# Changing a minibinder against an NAD(P)-binding protein

The starting design is a helical, 66-residue minibinder that rests its second and third helices against the target, an NAD(P)-binding protein from leotiomyceta. All structures and binding changes here come from a computational model that scores predicted interfaces, not from measurement.

Target: MSPTAPSKVLFILGGGPRIGHAVAKRFLQDGYRIAVGRRNPGDGNDTAEAEAQGVFLVSVDVASRQSVKAAFHAVKSQLGVPNVVVYNAADLTFPSHMDDPFAISPAEFEHNLAVNATGAYSALHHASRGFLHLKKAFGDSDDVHCVFIATGDVSPFHPDAAATTLGPGKAALAYLIQVGMKAYEQAGIRFYFASQVTAEGKVVPESEVSAVAHGEVYVNLVNRDLVRDVWHVKFSANKEGTKVKVEWESE

Starting design: MSEEFKKLAKKVRELIEKLKKLSPDDPGLQRKLRQIEKVVKKSDDLKVLKKIYEYLQSELEDMKKW

Predicted complex (target, then binder):
């Protein structure tokens, strides 16, 4: 009934930062059709430019369940069911003083958690429905790669006052990735929490983040079946992304 | 407040105003920028301001990509 292989479709939630843009570009080189979801898709000129490059821009507020649902629907209608979903959206509220981070209002914490955790769960919900559909339709094909990648960091494991409203959501997402890895193993669906780290395994300053390295790591996570039983993918890179080292490769 | 803090705070406020002008139709970013303004007004902590500056620079760099 479906004699052709499924289309290669990537949906990135959170395409505004440098990482989302670089991931999109790298997957285009790998023959993917790309949807990029962000709060600010720009004016009609930005949309036309993205589409000329093969990117479908989708408006999405990840803190809104209805917005995430609508975005997944739009991507399915325009490009097809995503076999790769990247959750790259994140948010944080800076404390006024590093020695009093809990002065951050509960309302700001709640909003940040909606982006960092509950929005990610909405994405997991809709992505998994699509993945199971694809596996049912094409499940015996070696070409069916259903992968969810969360852009991580190591702040849950190295708490810092500046990340008070980011770390808890990232920890929740890391837990959900582990749940997905175990629960969907038999279905052949893979889940990764991918974190750039310093050479010492620590939090990378924003100015040291390599967008190019994220693109390279993410496409390799999709294409390589060698990372079974690994949920937290840590990698180091120079800023230019020309030297990338992933921890599992050292074994 | 140190002179380093005052100089950086001025740069941060200028970045906030620039980003506001470049993103009139992004209510999420506008909300974030107003939140950061409140932090800058209340803070005397240079470490906080340095982290804010780095964040705002990253946001500005990304706005001209698409």
């Amino acid at each position: 009934m479906s004699p052709t292989a499924p289309s290669k479709v990537l949906f990135i939630l959170g395409g505004g930062p440098r990482i989302g843009h670089a991931v999109a570009k790298r997957f285009l080189q790998d023959g993917y059709r790309i949807a990029v979801g962000r709060r600010n898709p720009g004016d009609g000129n930005d949309t036309a430019e993205a589409e000329a490059q093969g990117v479908f821009l989708v408006s999405v507020d990840v803190a809104s369940r209805q917005s995430v649902k609508a975005a997944f629907h739009a991507v399915k209608s325009q490009l097809g069911v995503p076999n790769v979903v990247v959750y790259n959206a994140a948010d944080l509220t800076f404390p006024s003083h590093m020695d009093d981070p809990f002065a951050i209002s509960p309302a700001e914490f709640e909003h940040n958690l909606a982006v960092n955790a509950t929005g990610a769960y909405s994405a997991l919900h809709h992505a998994s429905r699509g993945f199971l559909h694809l596996k049912k339709a094409f499940g015996d094909s070696d070409d069916v790669h259903c992968v969810f990648i969360a852009t991580g960091d190591v702040s849950p494991f190295h708490p810092d006052a500046a990340a008070t409203t980011l770390g808890p959501g990232k920890a929740a997402l890391a837990y959900l990735i582990q749940v997905g890895m175990k629960a969907y193993e038999q279905a052949g669906i893979r889940f990764y929490f991918a974190s750039q780290v310093t050479a010492e395994g620590k939090v990378v300053p924003e100015s040291e983040v390599s967008a190019v390295a994220h693109g390279e790591v993410y496409v390799n996570l999709v294409n390589r079946d060698l990372v079974r039983d690994v949920w937290h993918v840590k990698f180091s890179a120079n800023k230019e992304g020309t030297k990338v080292k992933v921890e599992w490769e050292s074994e | 407040m140190s002179e380093e803090f005052k100089k950086l705070a001025k740069k941060v406020r200028e970045l906030i105003e620039k980003l506001k002008k470049l993103s009139p139709d992004d209510p999420g970013l506008q909300r974030k920028l107003r939140q950061i303004e409140k932090v800058v007004k209340k803070s005397d902590d240079l470490k906080v301001l340095k982290k804010i500056y780095e964040y705002l620079q990253s946001e500005l760099e990304d706005m001209k990509k698409w």

Binder Ile36, Lys51, Ile52 and Tyr55 gather around target Phe94, while binder residues 43–48 meet Pro95–Met98 of the same target loop. Binder Arg31 and Lys32 pair with target Glu108 and Asp91, and helix 3 runs past target Glu206 and Ser207 toward Pro17 and Arg18.

Each step alters the working design, the best so far. Changed residues are always the binder's, and the partners they touch are the target's.

## Step 1

Q: What does p.Asp26Tyr/p.Gln35Trp/p.Ile36Asn/p.Asp62Asn do? Gln35 hydrogen-bonds to Thr93, Ile36 touches Phe94, and Asp62 meets Pro17 and Arg18.

A: It is predicted to weaken binding. Trp35 finds Thr93, Glu108 and the Phe94 backbone, but binder Asn36 and Tyr55 lose Phe94. Poorer nonpolar cover for that ring may be the cost.

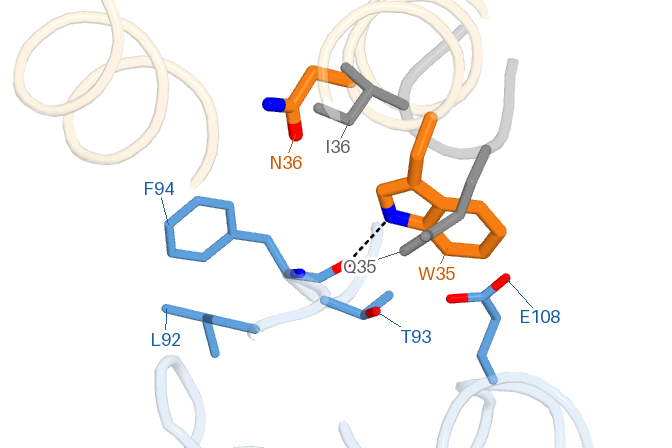
The p.Gln35Trp/p.Ile36Asn changes near Thr93, Phe94 and Glu108, with old side chains gray, new ones orange and target residues blue. Dashes in these pictures mark polar contacts in a single prediction; the text goes by what most predictions agree on, which may be fewer bonds.

## Step 2

Q: Arg31 pairs with Glu108, and Val48 nestles against Pro95, His97 and Met98. How does p.Asp26Glu/p.Gly28Leu/p.Arg31Leu/p.Val48Gln fare?

A: It is far inferior by the score and cannot be placed reliably. Polar glutamine may suit valine's niche poorly, though no change is isolated.

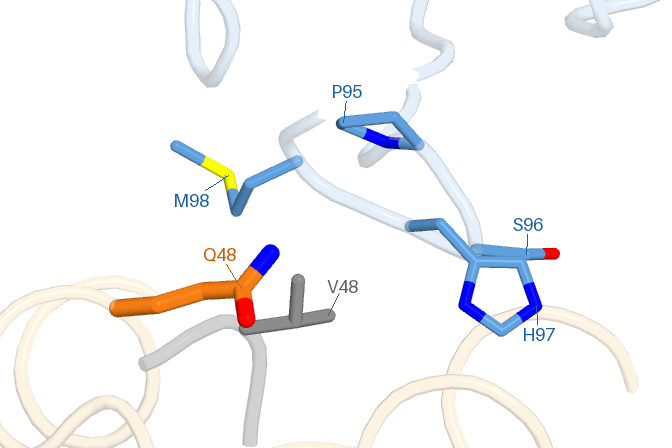
The p.Val48Gln change beside target Pro95, His97 and Met98.

## Step 3

Q: What follows from p.Lys47Ala/p.Glu54Lys/p.Glu61Val/p.Asp62Trp in helix 3? Lys47 leans on Met98, and Glu54 hydrogen-bonds to Ser207 and the Glu206–Ser207 backbone.

A: The variant is expected to be a weaker binder. Trp62 keeps Pro17 and Arg18, but Ala47 hardly reaches Met98 and Lys54 has no stable partner, probably because lysine cannot accept those hydrogen bonds.

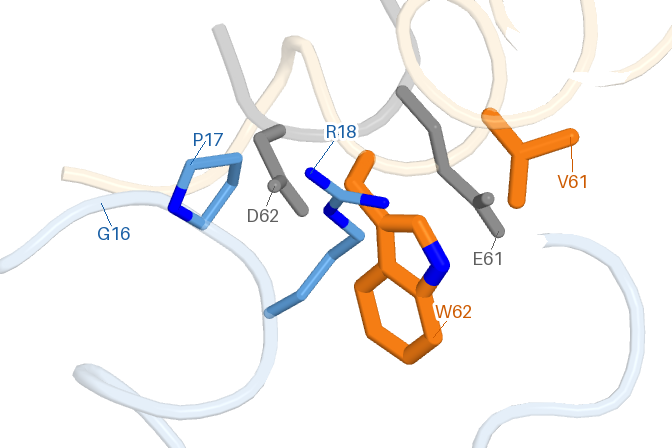
The p.Glu61Val/p.Asp62Trp changes with target Pro17 and Arg18.

## Step 4

Q: Loop residue Asp45 bonds to the Met98 backbone, and terminal Trp66 touches target His21, Val36, Val55 and Leu57. What about p.Gly28Gln/p.Asp45Trp/p.Asp62Leu/p.Trp66His?

A: This set is predicted to weaken binding greatly. No dependable pose emerges, so disruption of the loop by bulky Trp45 is only a possibility.

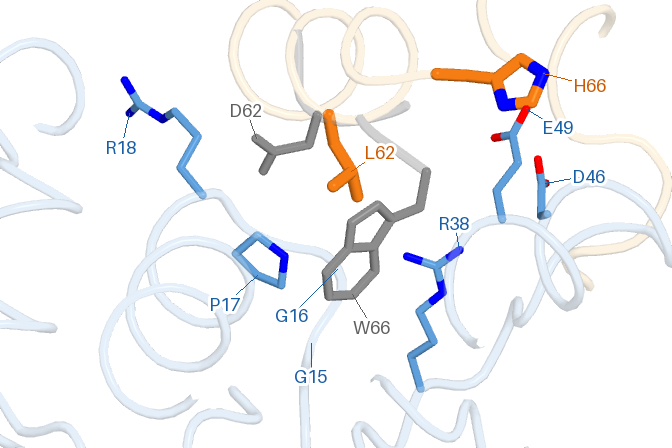
The p.Asp62Leu/p.Trp66His changes in superposed binders, with target Pro17, Arg18 and Asp46.

## Step 5

Q: How does p.Arg31Gln/p.Lys42Gln/p.Lys47Val/p.Glu54Ile compare? Arg31 pairs with Glu108, Lys42 grazes Ser96, Lys47 touches Met98, and Glu54 bonds to Glu206 and Ser207.

A: It is about level by the score, and the working design stays. Gln31 loses the salt bridge, Gln42 bonds to Ser96, and Val47 and Ile54 keep their packing. The lost polar contacts seem either dispensable or compensated.

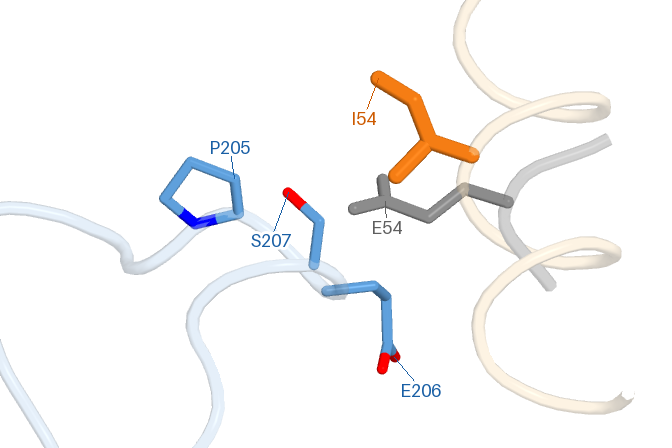
The p.Glu54Ile change beside target Pro205, Glu206 and Ser207.

## Step 6

Q: Asp44 bonds to His97 and Glu54 to Ser207, while Ile52 and Tyr55 flank Phe94. What does p.Asp44Glu/p.Ile52Asp/p.Glu54Lys/p.Tyr55Trp give?

A: It is expected to be a much weaker binder, and its placement is uncertain. Burying charged Asp52 against an aromatic ring is one plausible penalty.

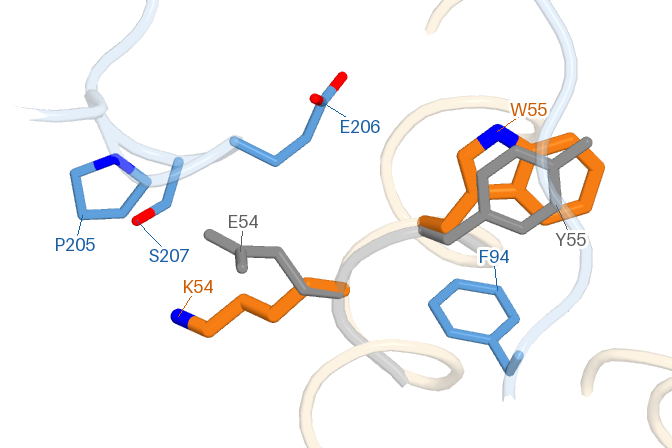
The p.Glu54Lys/p.Tyr55Trp changes in superposed binders, with target Phe94, Glu206 and Ser207.

## Step 7

Q: What happens with p.Gly28Ala/p.Glu54Asp/p.Ser58Ala/p.Trp66Gln? Gly28 grazes Arg39, Glu54 and Ser58 meet Glu206, and Trp66 covers the patch around target His21.

A: It is predicted to strengthen binding and becomes the working design. Asp54 keeps glutamate's hydrogen bonds and adds Pro205, Ala58 retains Glu206, and binder Gln35 gains a bond to Glu108. Gln66 has no settled partner. The shorter acid may fit more snugly, and both alanines may steady their helices.

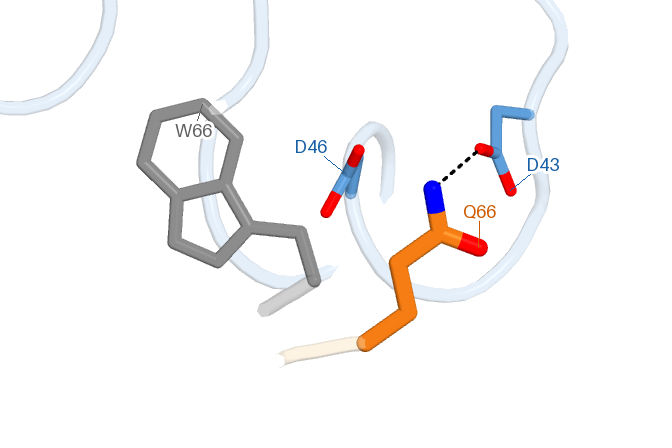
The p.Trp66Gln change in superposed binders, with target Asp43 and Asp46.

## Step 8

Q: Glu61 now pairs with Lys239, while binder Tyr53, Gln57 and Lys65 lack lasting contacts. How does p.Tyr53His/p.Gln57Lys/p.Glu61Leu/p.Lys65Leu fare?

A: It is superior by the score and is carried forward. Lys57 and Leu61 reach Ser207, Leu65 lies on Pro17 and Arg18, and binder Asp62 bonds to the Arg18 backbone. Broader packing along helix 3 probably outweighs the lost salt bridge.

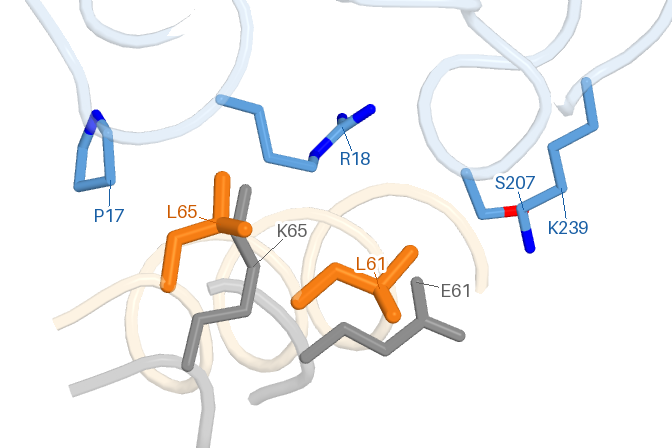
The p.Glu61Leu/p.Lys65Leu changes with target Pro17, Arg18, Ser207 and Lys239.

## Step 9

Q: What does p.Lys32Ile/p.Asp44Asn/p.Ile52Val/p.Leu61Arg do? Lys32 holds Asp91 and the Leu92 backbone, Asp44 bonds to His97, Ile52 touches Phe94, and Leu61 meets Ser207.

A: It is predicted to weaken binding sharply. Val52 keeps Phe94 and Arg61 bonds to the backbone at Ser207 and Val209, but Ile32 and Asn44 only brush their partners. Losing polar anchors on both sides of Phe94 is a likely cause.

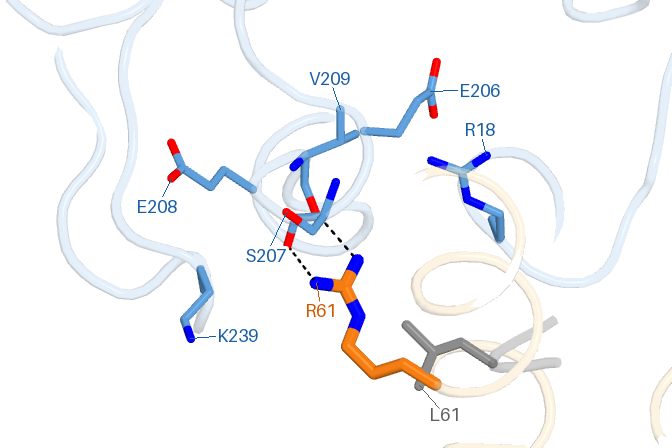
The p.Leu61Arg change near target Ser207 and Val209.

## Step 10

Q: Lys51 touches Phe94 and Ala162 and pairs with Asp160, Ala58 meets Glu206 and Ser207, and binder Val12 and Lys18 lie outside the interface. What about p.Val12Ile/p.Lys18Glu/p.Lys51Tyr/p.Ala58Gly?

A: The variant is inferior by the score. Tyr51 adds Met98 and hydrogen-bonds to Asp160, but Gly58 makes little contact, and binder Asp62 and Leu65 loosen on target Arg18. Flexible glycine may unsettle helix 3.

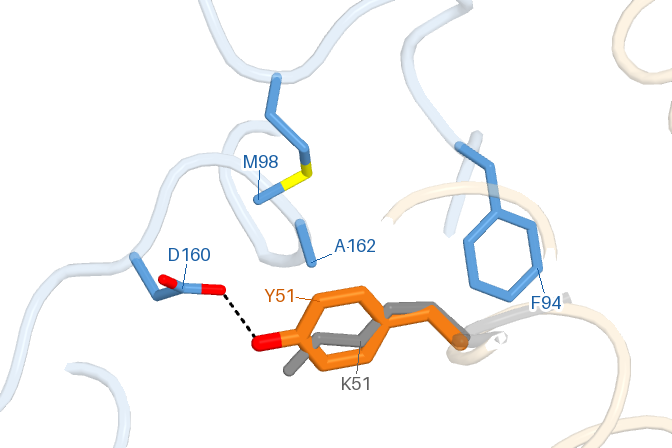
The p.Lys51Tyr change among target Phe94, Met98, Asp160 and Ala162.

## Step 11

Q: How does p.Lys42Gln/p.Lys51Ile/p.Asp54Phe/p.Leu61Ala compare? Lys42 skims Ser96 and His97, Lys51 pairs with Asp160, and Asp54 and Leu61 engage Ser207.

A: It is expected to be a far weaker binder. Gln42 gains hydrogen bonds, but Ile51 keeps only Phe94, Phe54 packs without bonding, and binder positions 57, 58 and 61 lose Ser207. The large ring may crowd helix 3 away.

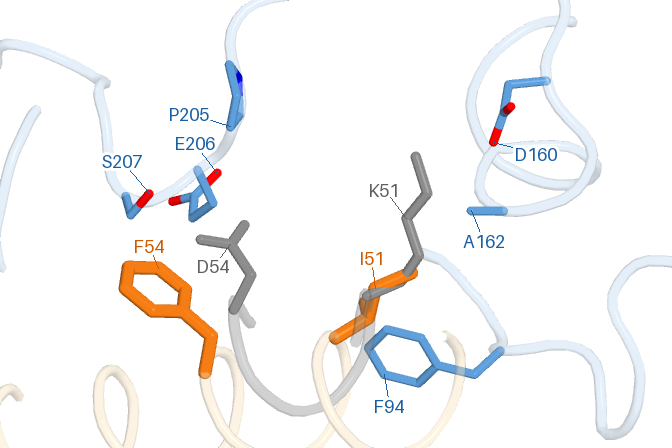
The p.Lys51Ile/p.Asp54Phe changes with target Phe94, Asp160 and Ser207.

## Step 12

Q: Lys32 pairs with Asp91, Ile36 touches Phe94, Gln66 now meets Pro17, and Asp25 has no regular partner. What follows from p.Asp25Trp/p.Lys32Trp/p.Ile36Phe/p.Gln66Ile?

A: By the score, it is far inferior. Phe36 retains Phe94, but Trp32 offers Asp91 only a hydrogen bond, and binder Lys51 loses Asp160. Lost charge and added bulk on helix 2 may both contribute.

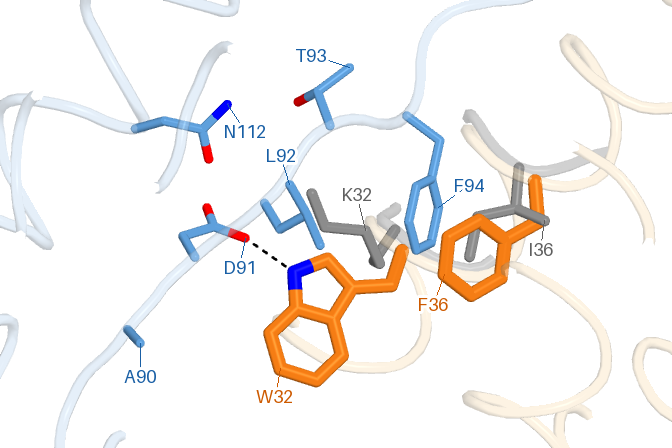
The p.Lys32Trp/p.Ile36Phe changes beside target Asp91, Leu92 and Phe94.

## Step 13

Q: What does p.Asp26Ser/p.Asp45Leu/p.Asp54Tyr/p.Tyr55Leu give? Asp26 grazes Asn40, Asp45 and Asp54 bond to target backbone, and Tyr55 rests on Phe94.

A: It is predicted to weaken binding greatly, leaving no trustworthy pose to explain why. Replacing Asp45 echoes step 4, and a ring at position 54 echoes step 11, so both are suspects.

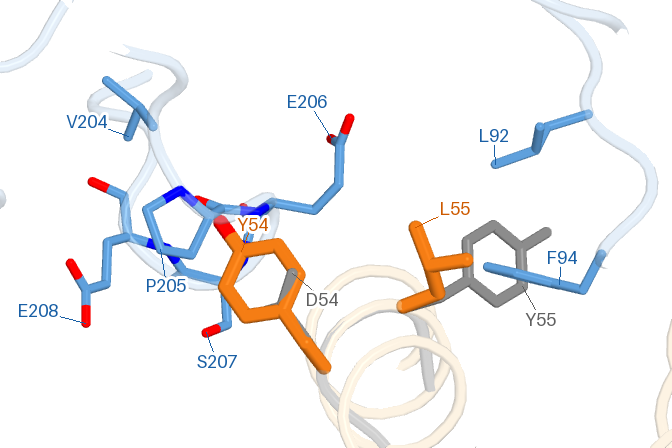
The p.Asp54Tyr/p.Tyr55Leu changes in superposed binders, with target Phe94, Glu206 and Ser207.

## Step 14

Q: Lys51 and Tyr55 share Phe94, with Lys51 also reaching Asp160 and Ala162, while Leu29 and Met63 lack steady partners. How does p.Leu29Val/p.Lys51His/p.Tyr55Phe/p.Met63Ala fare?

A: It is expected to be a stronger binder and becomes the working design. His51 gives up the salt bridge but touches Phe94, Met98 and Ala162, and Phe55 keeps Phe94. A compact ring may suit this largely nonpolar patch, though no single change can be credited.

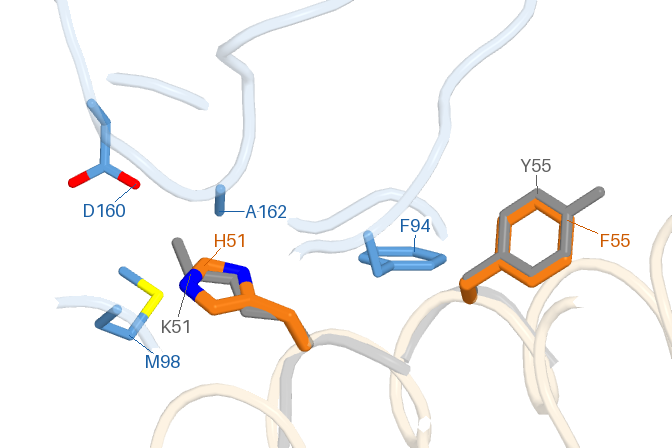
The p.Lys51His/p.Tyr55Phe changes among target Phe94, Met98 and Ala162.

## Step 15

Q: What happens with p.Lys32Leu/p.Asp44Thr/p.Lys47Leu/p.His51Arg? Lys32 holds Asp91, Asp44 bonds to His97, Lys47 touches Met98, and His51 spans Phe94, Met98 and Ala162.

A: It is far inferior by the score. Thr44 and Leu47 keep their partners, but Leu32 loses the salt bridge, and Arg51 pairs with Asp160 while leaving Phe94 and Met98. The new pairing apparently cannot repay those losses.

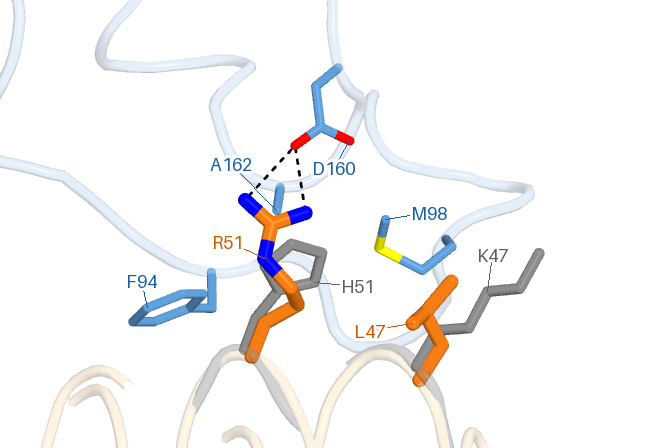
The p.Lys47Leu/p.His51Arg changes with target Phe94, Met98 and Asp160.

## The final design

The best design comes from step 14 and also carries the changes of steps 7 and 8. It is expected to be a much stronger binder than the start, and its interface is predicted with confidence.

Final design: MSEEFKKLAKKVRELIEKLKKLSPDDPAVQRKLRQIEKVVKKSDDLKVLKHIHDFLKAELLDAKLQ

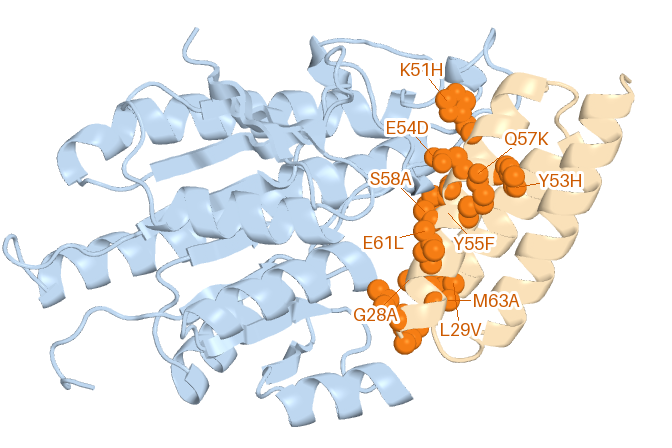
The final complex, with the target pale blue, the binder pale orange and side chains that differ from the start as orange spheres.

## What this target wants

Because changes come in groups, these preferences are inferences. The predictions favor nonpolar cover for target Phe94 from binder Ile36, Ile52 and Phe55, with His51 and Val48 extending it to target Met98. Around this core they favor polar anchors: binder Lys32 for target Asp91, and binder Asp45 for the Met98 backbone. Along helix 3 they favor short, acidic Asp54 and small Ala58 against target Glu206 and Ser207, then binder Leu61, Asp62 and Leu65 over target Pro17 and Arg18.

The predictions disfavor sets that remove the charge at binder position 32, put polar residues at 36, 48 or 52, or place large nonpolar groups at 45, lysine or an aromatic ring at 54, or glycine at 58.